User: The target is a helix-turn-helix domain-containing protein from Staphylococcus: MEKPERLLYIYTRLLNGKTISKEALSQKLQVNIRTIQRDISDINNFIYEDHEWHGLEGKVIYDTTIEKHRLKIDRYKFKNNKLLNLIFRMKDFTPVIH
The starting minibinder is: QSELEEAMDRFIAAYMMGFFNDKKAEEKLIKLIEKFLETEDPKERKKLKAEIMKEFRKALKKAAEKFAKSIEAAKKSQ

Predicted complex (target, then binder):
Amino acid sequence: MEKPERLLYIYTRLLNGKTISKEALSQKLQVNIRTIQRDISDINNFIYEDHEWHGLEGKVIYDTTIEKHRLKIDRYKFKNNKLLNLIFRMKDFTPVIH
Amino acid sequence: QSELEEAMDRFIAAYMMGFFNDKKAEEKLIKLIEKFLETEDPKERKKLKAEIMKEFRKALKKAAEKFAKSIEAAKKSQ
């Protein structure tokens, strides 16, 4: 997985309330742990510098209780639009066809 | 199936954060998903799922490139 896709994968996982184990990601994505650590640092810097564009205030922290990284969200901007509503309906309300 | 669900989650996040800005691709996705929700034929639904997944993957690749550029720009303003 190349750096652009790796960065987006990590960030979207964090935005969905999931946690990050540097060791598990290093194995899954076949990059060394230092690369994952730098990716997390880069994402943290982006969150700090670009509040308006991405609409999020928060910080990636290391949670010692679970020994994993997670996103602590201070503020979350949410957009309601047609495409997102359709995607949510596709995810959650798709009828069973038989 | 878990691949489609993962792609949807990643696309939602990328779209909400403004990493995706392609109106033509957005309109195509709207039409495909509307058709998927209206169609009850299992064969057609499977075809539409595949087309939707293809569009999500293409959009996610483009969004990833934009996100990486934004990260690099943020590093330079430090």
What is the site like?

Reply: It is mostly helical, taking in target residues between Lys3 and Asn16, Asp42 and Glu49, and Lys82 and Lys91, plus nearby loop and strand residues. The structures are computed too, and every effect on binding comes from a calculation on the interface rather than an experiment. The starting binder has no reliable placement on the target. Each variant is compared with the parent sequence, the best design up to that point.

User: Binder Phe67, in helix 3, has no dependable contacts to begin with. Might the F67Y variant be expected to bind the target more poorly?

Reply: No; binding should be similar, so the parent sequence stays. Tyr67 only grazes target Leu7, and the added hydroxyl seems to offer little.

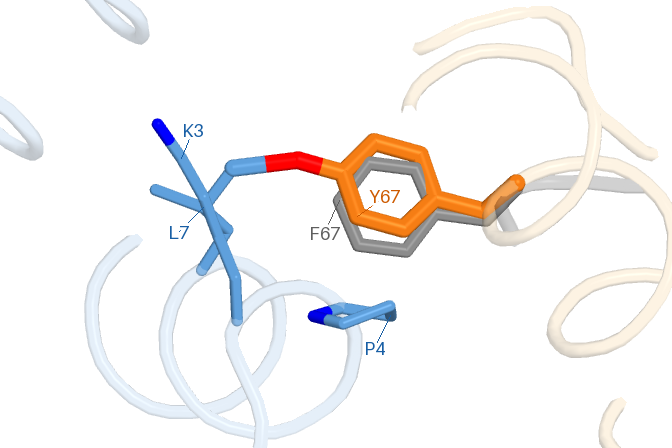
F67Y near target Lys3, Pro4 and Leu7, with the old binder laid onto the new pose, the old side chain gray, the new one orange and target residues blue. The close-ups each come from a single predicted structure, whose polar contacts are dashed; the text counts only contacts that most of the models share.

User: Binder Ala74, also in helix 3, has no known partner either. Which direction does binding move with A74L?

Reply: Nowhere; the prediction stays flat. Even with the larger hydrophobic side chain, the binder's position remains uncertain.

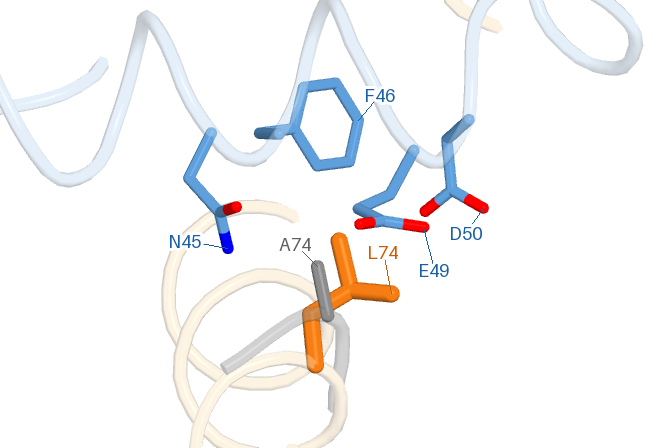
A74L with target Asn45, Phe46, Glu49 and Asp50.

User: Binder Ile52 is another helix 3 residue without assigned contacts. Does I52V do anything to binding at all?

Reply: Not really, it's predicted to be neutral. Valine is one carbon smaller, and the binder still finds no definite place.

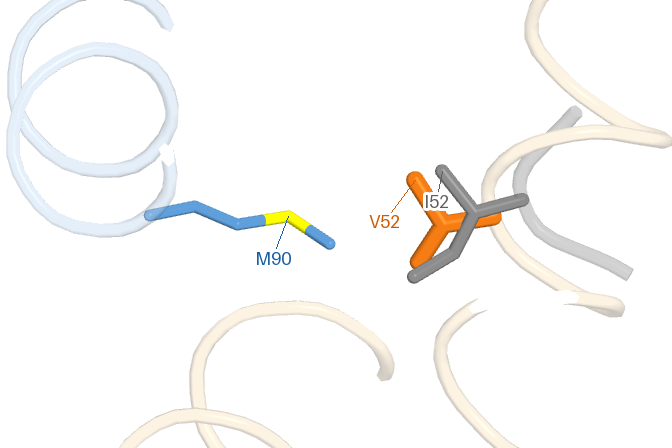
I52V with target Met90.

User: In helix 1, binder Arg10 likewise has no established partner. Would R10L help or hurt the interaction with the target?

Reply: Neither, really, as modelled. Trading the positive charge for a hydrophobic group leaves the placement unresolved, and the starting design remains the parent sequence.

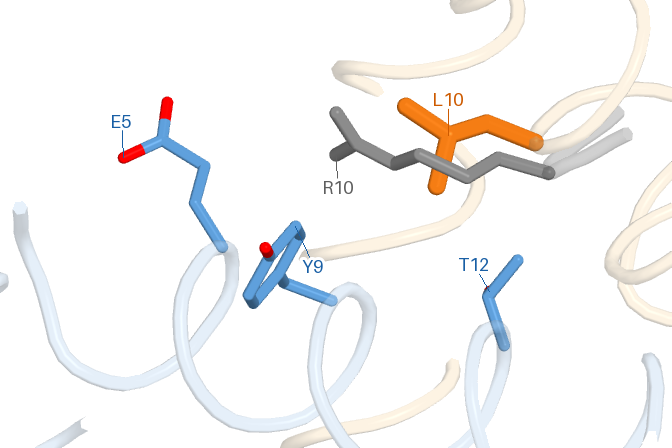
R10L with target Glu5, Tyr9 and Thr12.

User: Y15G, I30W and A64F alter one residue in each binder helix, none with trustworthy contacts. Might this variant be expected to bind more poorly?

Reply: Yes, poorer binding is expected, and it is dropped. Glycine tends to loosen helices and large rings need room, but without a credible complex the cause is unknown.

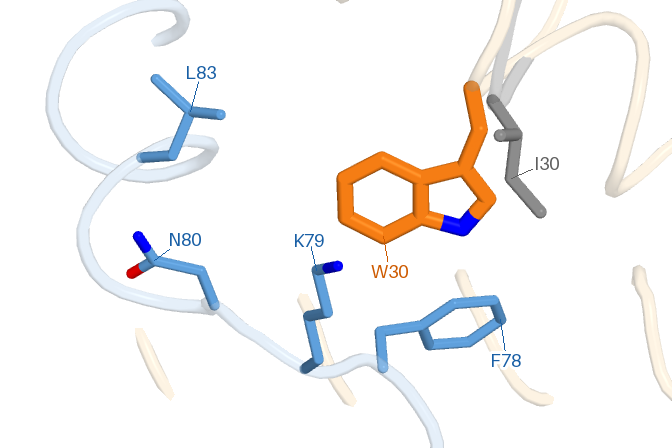
I30W near target Phe78, Lys79, Asn80 and Leu83, with the old binder laid onto the new pose.

User: Binder Met8 and Met17 in helix 1 and Phe36 in helix 2 also lack defined contacts. Which direction does binding move with M8L, M17S and F36W together?

Reply: Upward, by the prediction, and this variant becomes the parent sequence. The binder now has a clear placement. Its Leu8 lies against target Ile87, Met90 and Lys91, and its Trp36 against Met90 and Phe93. Its Ser17 touches and hydrogen-bonds to target Tyr11. Hydrophobic cover around Met90 and a polar contact elsewhere may jointly fix the orientation, though no single substitution can be credited.

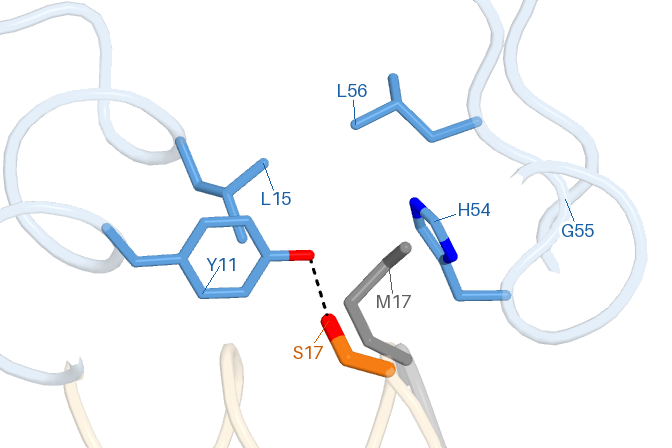
M17S with target Tyr11, Leu15, His54, Gly55 and Leu56.

User: Binder Phe67 now sits against target Leu7, Leu8, Tyr11 and Phe46. Does F67L do anything to binding at all?

Reply: Yes, it is predicted to strengthen it, and it is carried forward. Leu67 keeps the same partners. Elsewhere, binder Asp9 gains a backbone hydrogen bond to target Asn16 and a salt bridge to Lys18, and binder Ala13 reaches target Leu15, while binder Leu37 leaves target Phe93. Leucine may fill this hydrophobic patch more comfortably than a rigid ring, letting the helices settle.

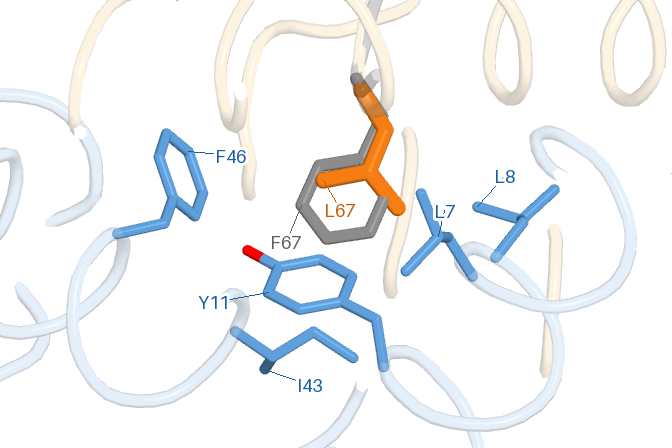
F67L with target Leu7, Leu8, Tyr11, Ile43 and Phe46.

User: Binder Ile52 now touches target Met90. Would I52W help or hurt the interaction?

Reply: Hurt, the calculation suggests, so isoleucine stays. Trp52 still meets Met90, and binder Gln78 reaches target Asn45, but binder Leu4 loses Met90 and binder Leu60 loses target Leu8. The bulky ring probably shifts the binder enough to disturb other hydrophobic contacts.

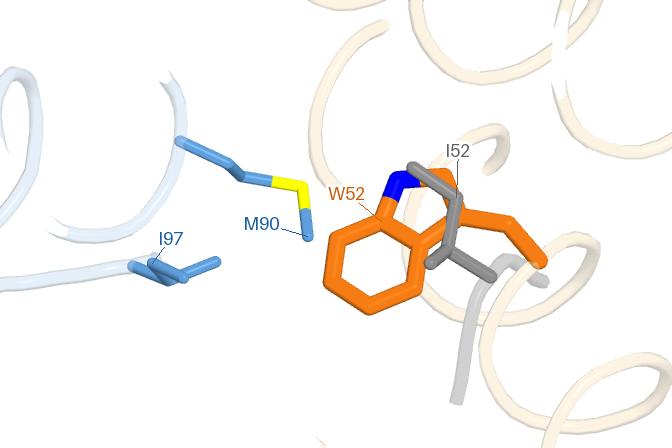
I52W with target Met90 and Ile97.

User: Binder Ala68, in helix 3, rests on target Pro4. Might the A68W variant be expected to bind more poorly?

Reply: Yes, poorer binding is expected, and alanine is kept. Trp68 touches target Lys3 and Leu7 as well as Pro4, so the contacts alone don't explain the loss. Perhaps the helices approach too closely here for a large ring.

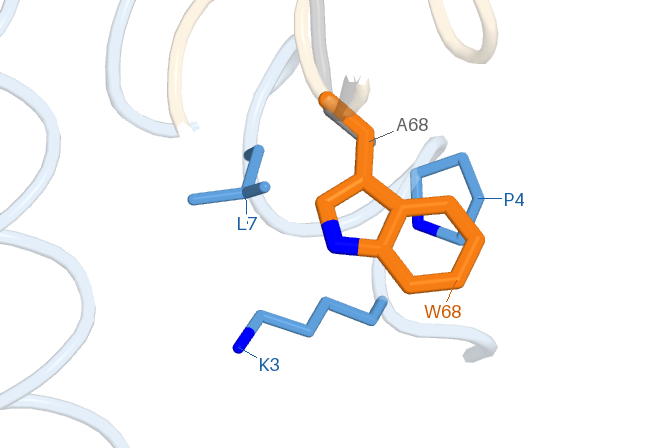
A68W with target Lys3, Pro4 and Leu7.

User: Binder Phe19, in the loop after helix 1, contacts target Tyr11, Phe46 and His54. Which direction does binding move with F19L?

Reply: Upward, as modelled, giving a new parent sequence. Leu19 keeps only Tyr11. Binder Ala63 gains target Leu8, while binder Asp9 loses its salt bridge to Lys18. The gain is not obvious from these contacts, but a smaller hydrophobic side chain may ease crowding among the target's rings.

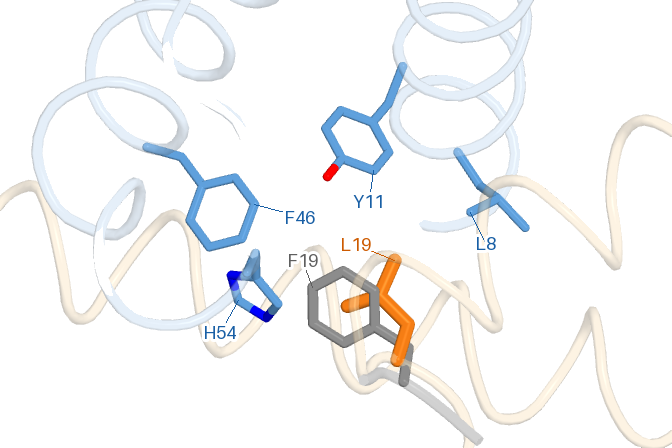
F19L with target Leu8, Tyr11, Phe46 and His54.

User: Binder Met16, in helix 1, lies against target Tyr76, Phe78 and Leu84. Does M16N do anything to binding at all?

Reply: Yes, it should strengthen it, and the parent sequence takes it on. Binder Asn16 still touches Phe78, and now hydrogen-bonds to the backbone of target Lys77 and Lys79, while its own backbone bonds to target Trp53. Binder Ile12 also gains Phe78, and binder Ser17 gains Trp53. An amide can both donate and accept hydrogen bonds, which likely suits this loop's exposed backbone better than methionine does.

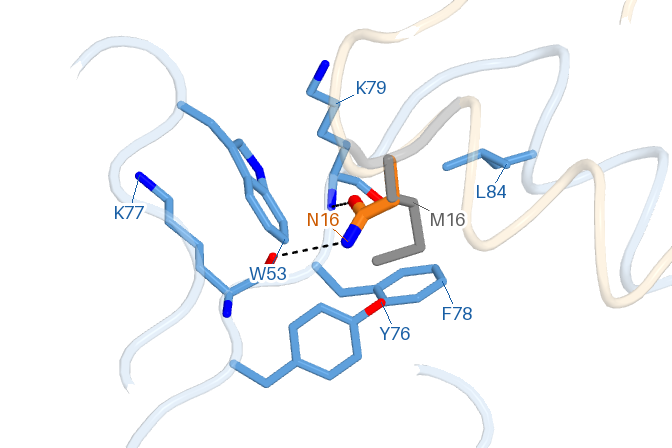
M16N with target Trp53, Tyr76, Lys77, Phe78, Lys79 and Leu84.

User: Binder Glu34, in helix 2, forms a salt bridge with target Lys82 and touches Leu86. In helix 3, binder Ser70 meets target Phe46, and binder Ile71 meets Leu7, Asp42 and Phe46. Would E34D, S70N and I71V together help or hurt?

Reply: Neither, really, in the prediction, so the parent sequence stands. Asn70 and Val71 keep the old partners, and the shorter Asp34 keeps Leu86 but loses the salt bridge. Binder Glu72 pairs with target Lys3, although binder Lys75 comes near that same positive charge. Binder Ser17 loses its hydrogen bond to target Tyr11. These gains and losses may cancel.

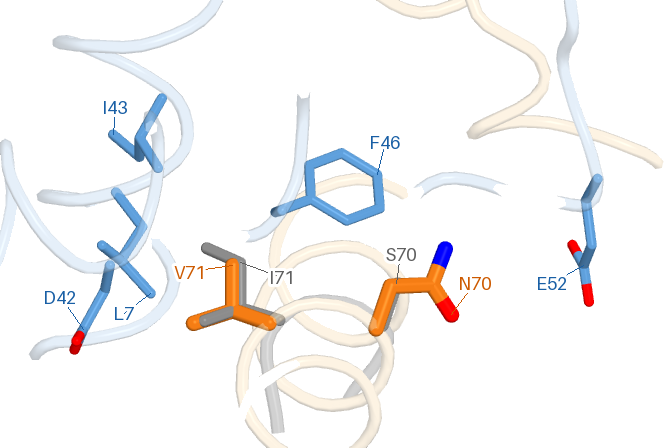
I71V and S70N with target Leu7, Asp42, Ile43, Phe46 and Glu52.

User: Binder Asp9, in helix 1, has its backbone bond to target Asn16 and now a salt bridge to target Lys91. Might the D9L variant be expected to bind more poorly?

Reply: No; binding should be similar, and aspartate stays. Leu9 preserves the backbone bond and leans against Lys91. Either the salt bridge is worth little, or nonpolar contact with the lysine makes up for it.

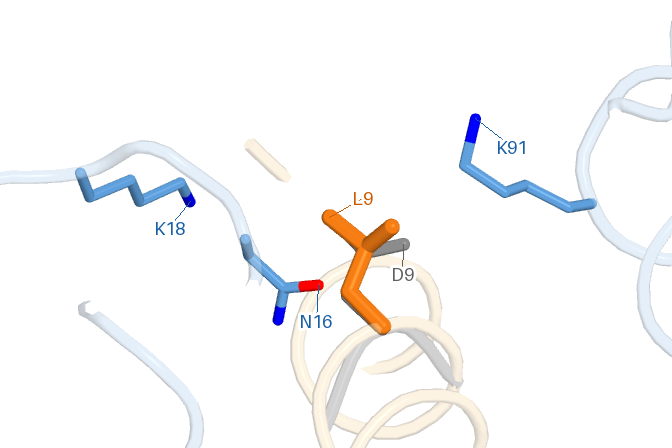
D9L with target Asn16, Lys18 and Lys91.

User: Binder Leu19 rests on target Tyr11. Which direction does binding move with L19E?

Reply: Downward, and the predicted fall is large, so leucine stays. Glu19 only skims target Tyr11 and Phe46. Binder Asn16 loses its bonds to target Trp53 and Lys77, and binder Ser17 loses its bond to Tyr11. A carboxylate is probably costly to shield from water among aromatic rings, and it appears to unsettle the neighboring hydrogen bonds.

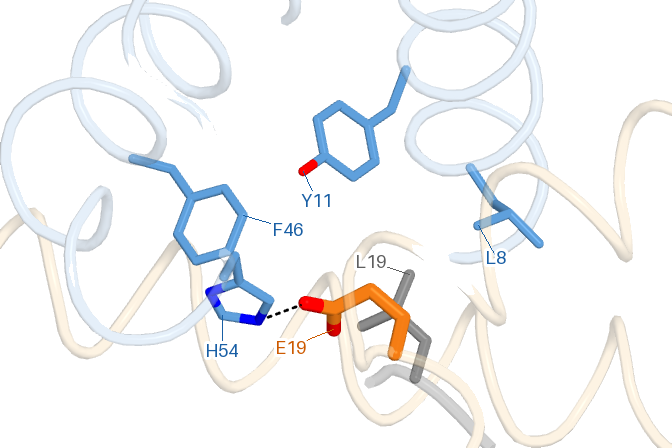
L19E with target Leu8, Tyr11, Phe46 and His54.

User: Binder Leu37, in helix 2, currently touches target Arg89 and Phe93. Does L37I do anything to binding at all?

Reply: Not really, it's computed to be neutral and is not adopted. Ile37 has the same partners, suggesting that this spot accepts either branching pattern.

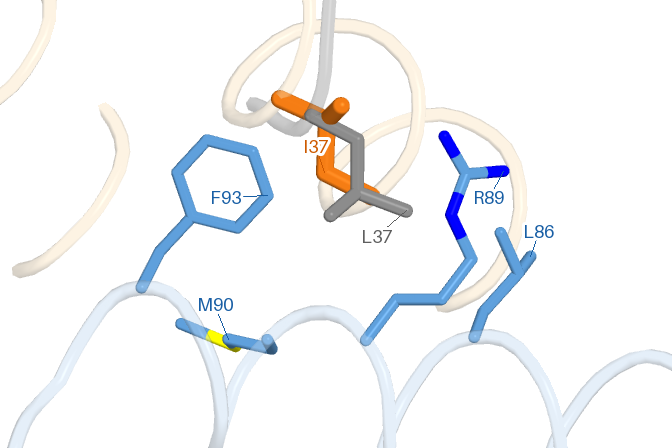
L37I with target Leu86, Arg89, Met90 and Phe93.

User: Binder Ala13, in helix 1, touches target Thr12 and Leu15. Binder Asn16 touches target Phe78 and bonds to Trp53, Lys77 and Lys79, while binder Glu65, in helix 3, just brushes target Pro4. Would A13S, N16S and E65M together help or hurt?

Reply: Hurt, according to the prediction, so they are set aside. Ser13 keeps its neighbors and adds a hydrogen bond to the target's Asn16, and Met65 settles against Pro4. Ser16, however, keeps only the Phe78 contact, and binder Ser17 leaves target Trp53. Serine may be too short to bond with the target's loop, though that substitution is not tested alone.

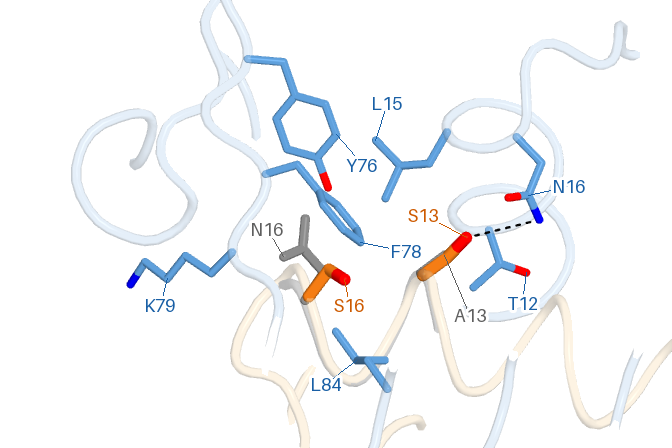
N16S and A13S with target Thr12, Leu15, Asn16, Tyr76, Phe78, Lys79 and Leu84.

User: Binder Glu26, in helix 2, lies against target Leu83. Might the E26D variant be expected to bind more poorly?

Reply: No; binding should be similar, and the parent sequence is unchanged. Asp26 still touches Leu83, and binder Leu29 joins it, while binder Tyr15 loses a hydrogen bond to target Asn81. That looks like an even trade.

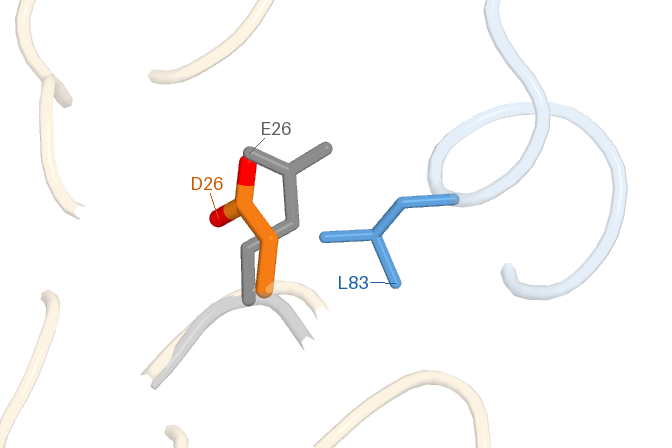
E26D with target Leu83.

User: Binder Asp9 bonds to target Asn16 and Lys91, binder Leu67 sits against target Leu7, Leu8, Tyr11 and Phe46, and binder Ser77, late in helix 3, hardly reaches target Glu49. Which direction does binding move with D9M, L67R and S77R?

Reply: Steeply downward, as modelled, and the variant is discarded. The binder no longer has a reliable placement. Arg67 is the likeliest cause, since it would bring a charge into a hydrophobic patch, but the substitutions cannot be separated.

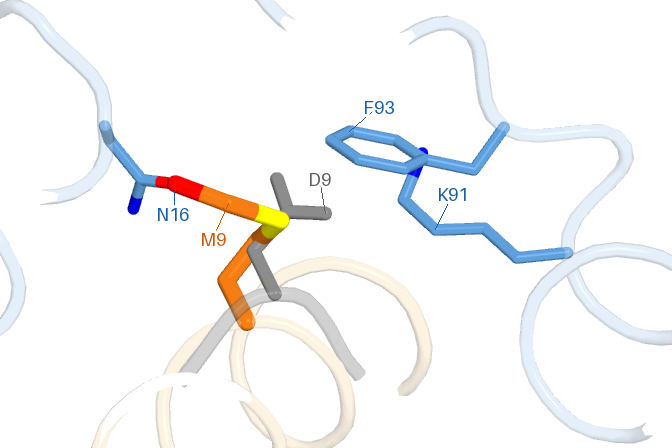
D9M with target Asn16, Lys91 and Phe93.

User: Binder Asp9 and Leu67 have those same contacts, and binder Ala63, in helix 3, touches target Leu8. Does combining D9E, A63M and L67N do anything to binding at all?

Reply: Yes, it is predicted to weaken it greatly, so it is not kept. The placement again becomes uncertain. Polar Asn67 probably suits the hydrophobic patch poorly, in line with the arginine variant. Met63 could also crowd target Leu8, and both variants alter position 9, so the blame remains an inference.

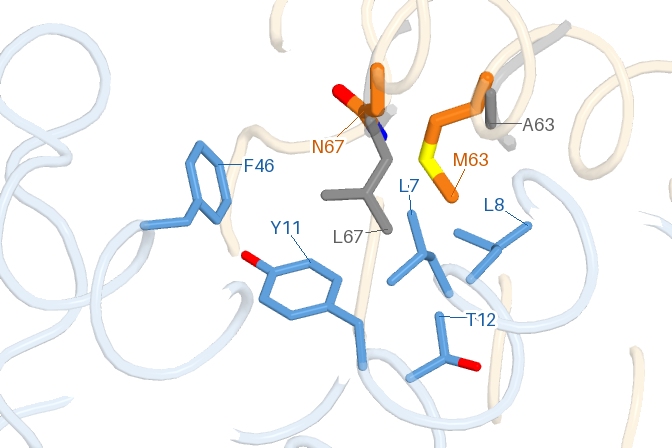
L67N and A63M near target Leu7, Leu8, Tyr11, Thr12 and Phe46, with the variant laid onto the earlier design's pose.

User: Which design comes out best overall?

Reply: The one carrying M8L, M16N, M17S, F19L, F36W and F67L: QSELEEALDRFIAAYNSGLFNDKKAEEKLIKLIEKWLETEDPKERKKLKAEIMKEFRKALKKAAEKLAKSIEAAKKSQ
It is predicted to bind far better than the starting design, and its modelled interface is well defined.

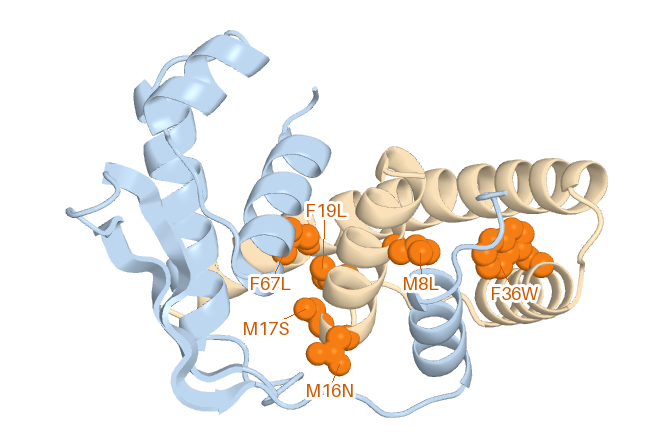
The whole final complex, with the target pale blue, the binder pale orange and the side chains that differ from the start as orange spheres.

User: So what does this target want from a binder?

Reply: The predictions favor hydrophobic cover in two areas, with hydrogen bonds alongside. Against target Leu7, Leu8, Tyr11 and Phe46, they prefer leucine to phenylalanine at binder position 67, and do so again at position 19 beside Tyr11. Along the target surface from Leu83 to Phe93, the modelled interface rests on binder Leu8, Phe11, Ile12, Ile30, Ile33, Trp36, Leu37 and Ile52, though most of these are not tested individually.

At binder position 16 they favor asparagine, which reaches the backbone of target Lys77 and Lys79. Binder Ser17 supplies a hydrogen bond to target Tyr11, but its separate worth is unknown. Leucine at binder position 9, aspartate at 26 and isoleucine at 37 all appear tolerated.

The predictions disfavor tryptophan at binder positions 52 and 68 and, strongly, glutamate at 19. Less certainly, because they come in combinations, they also disfavor serine at 16 and charged or strongly polar side chains at 67.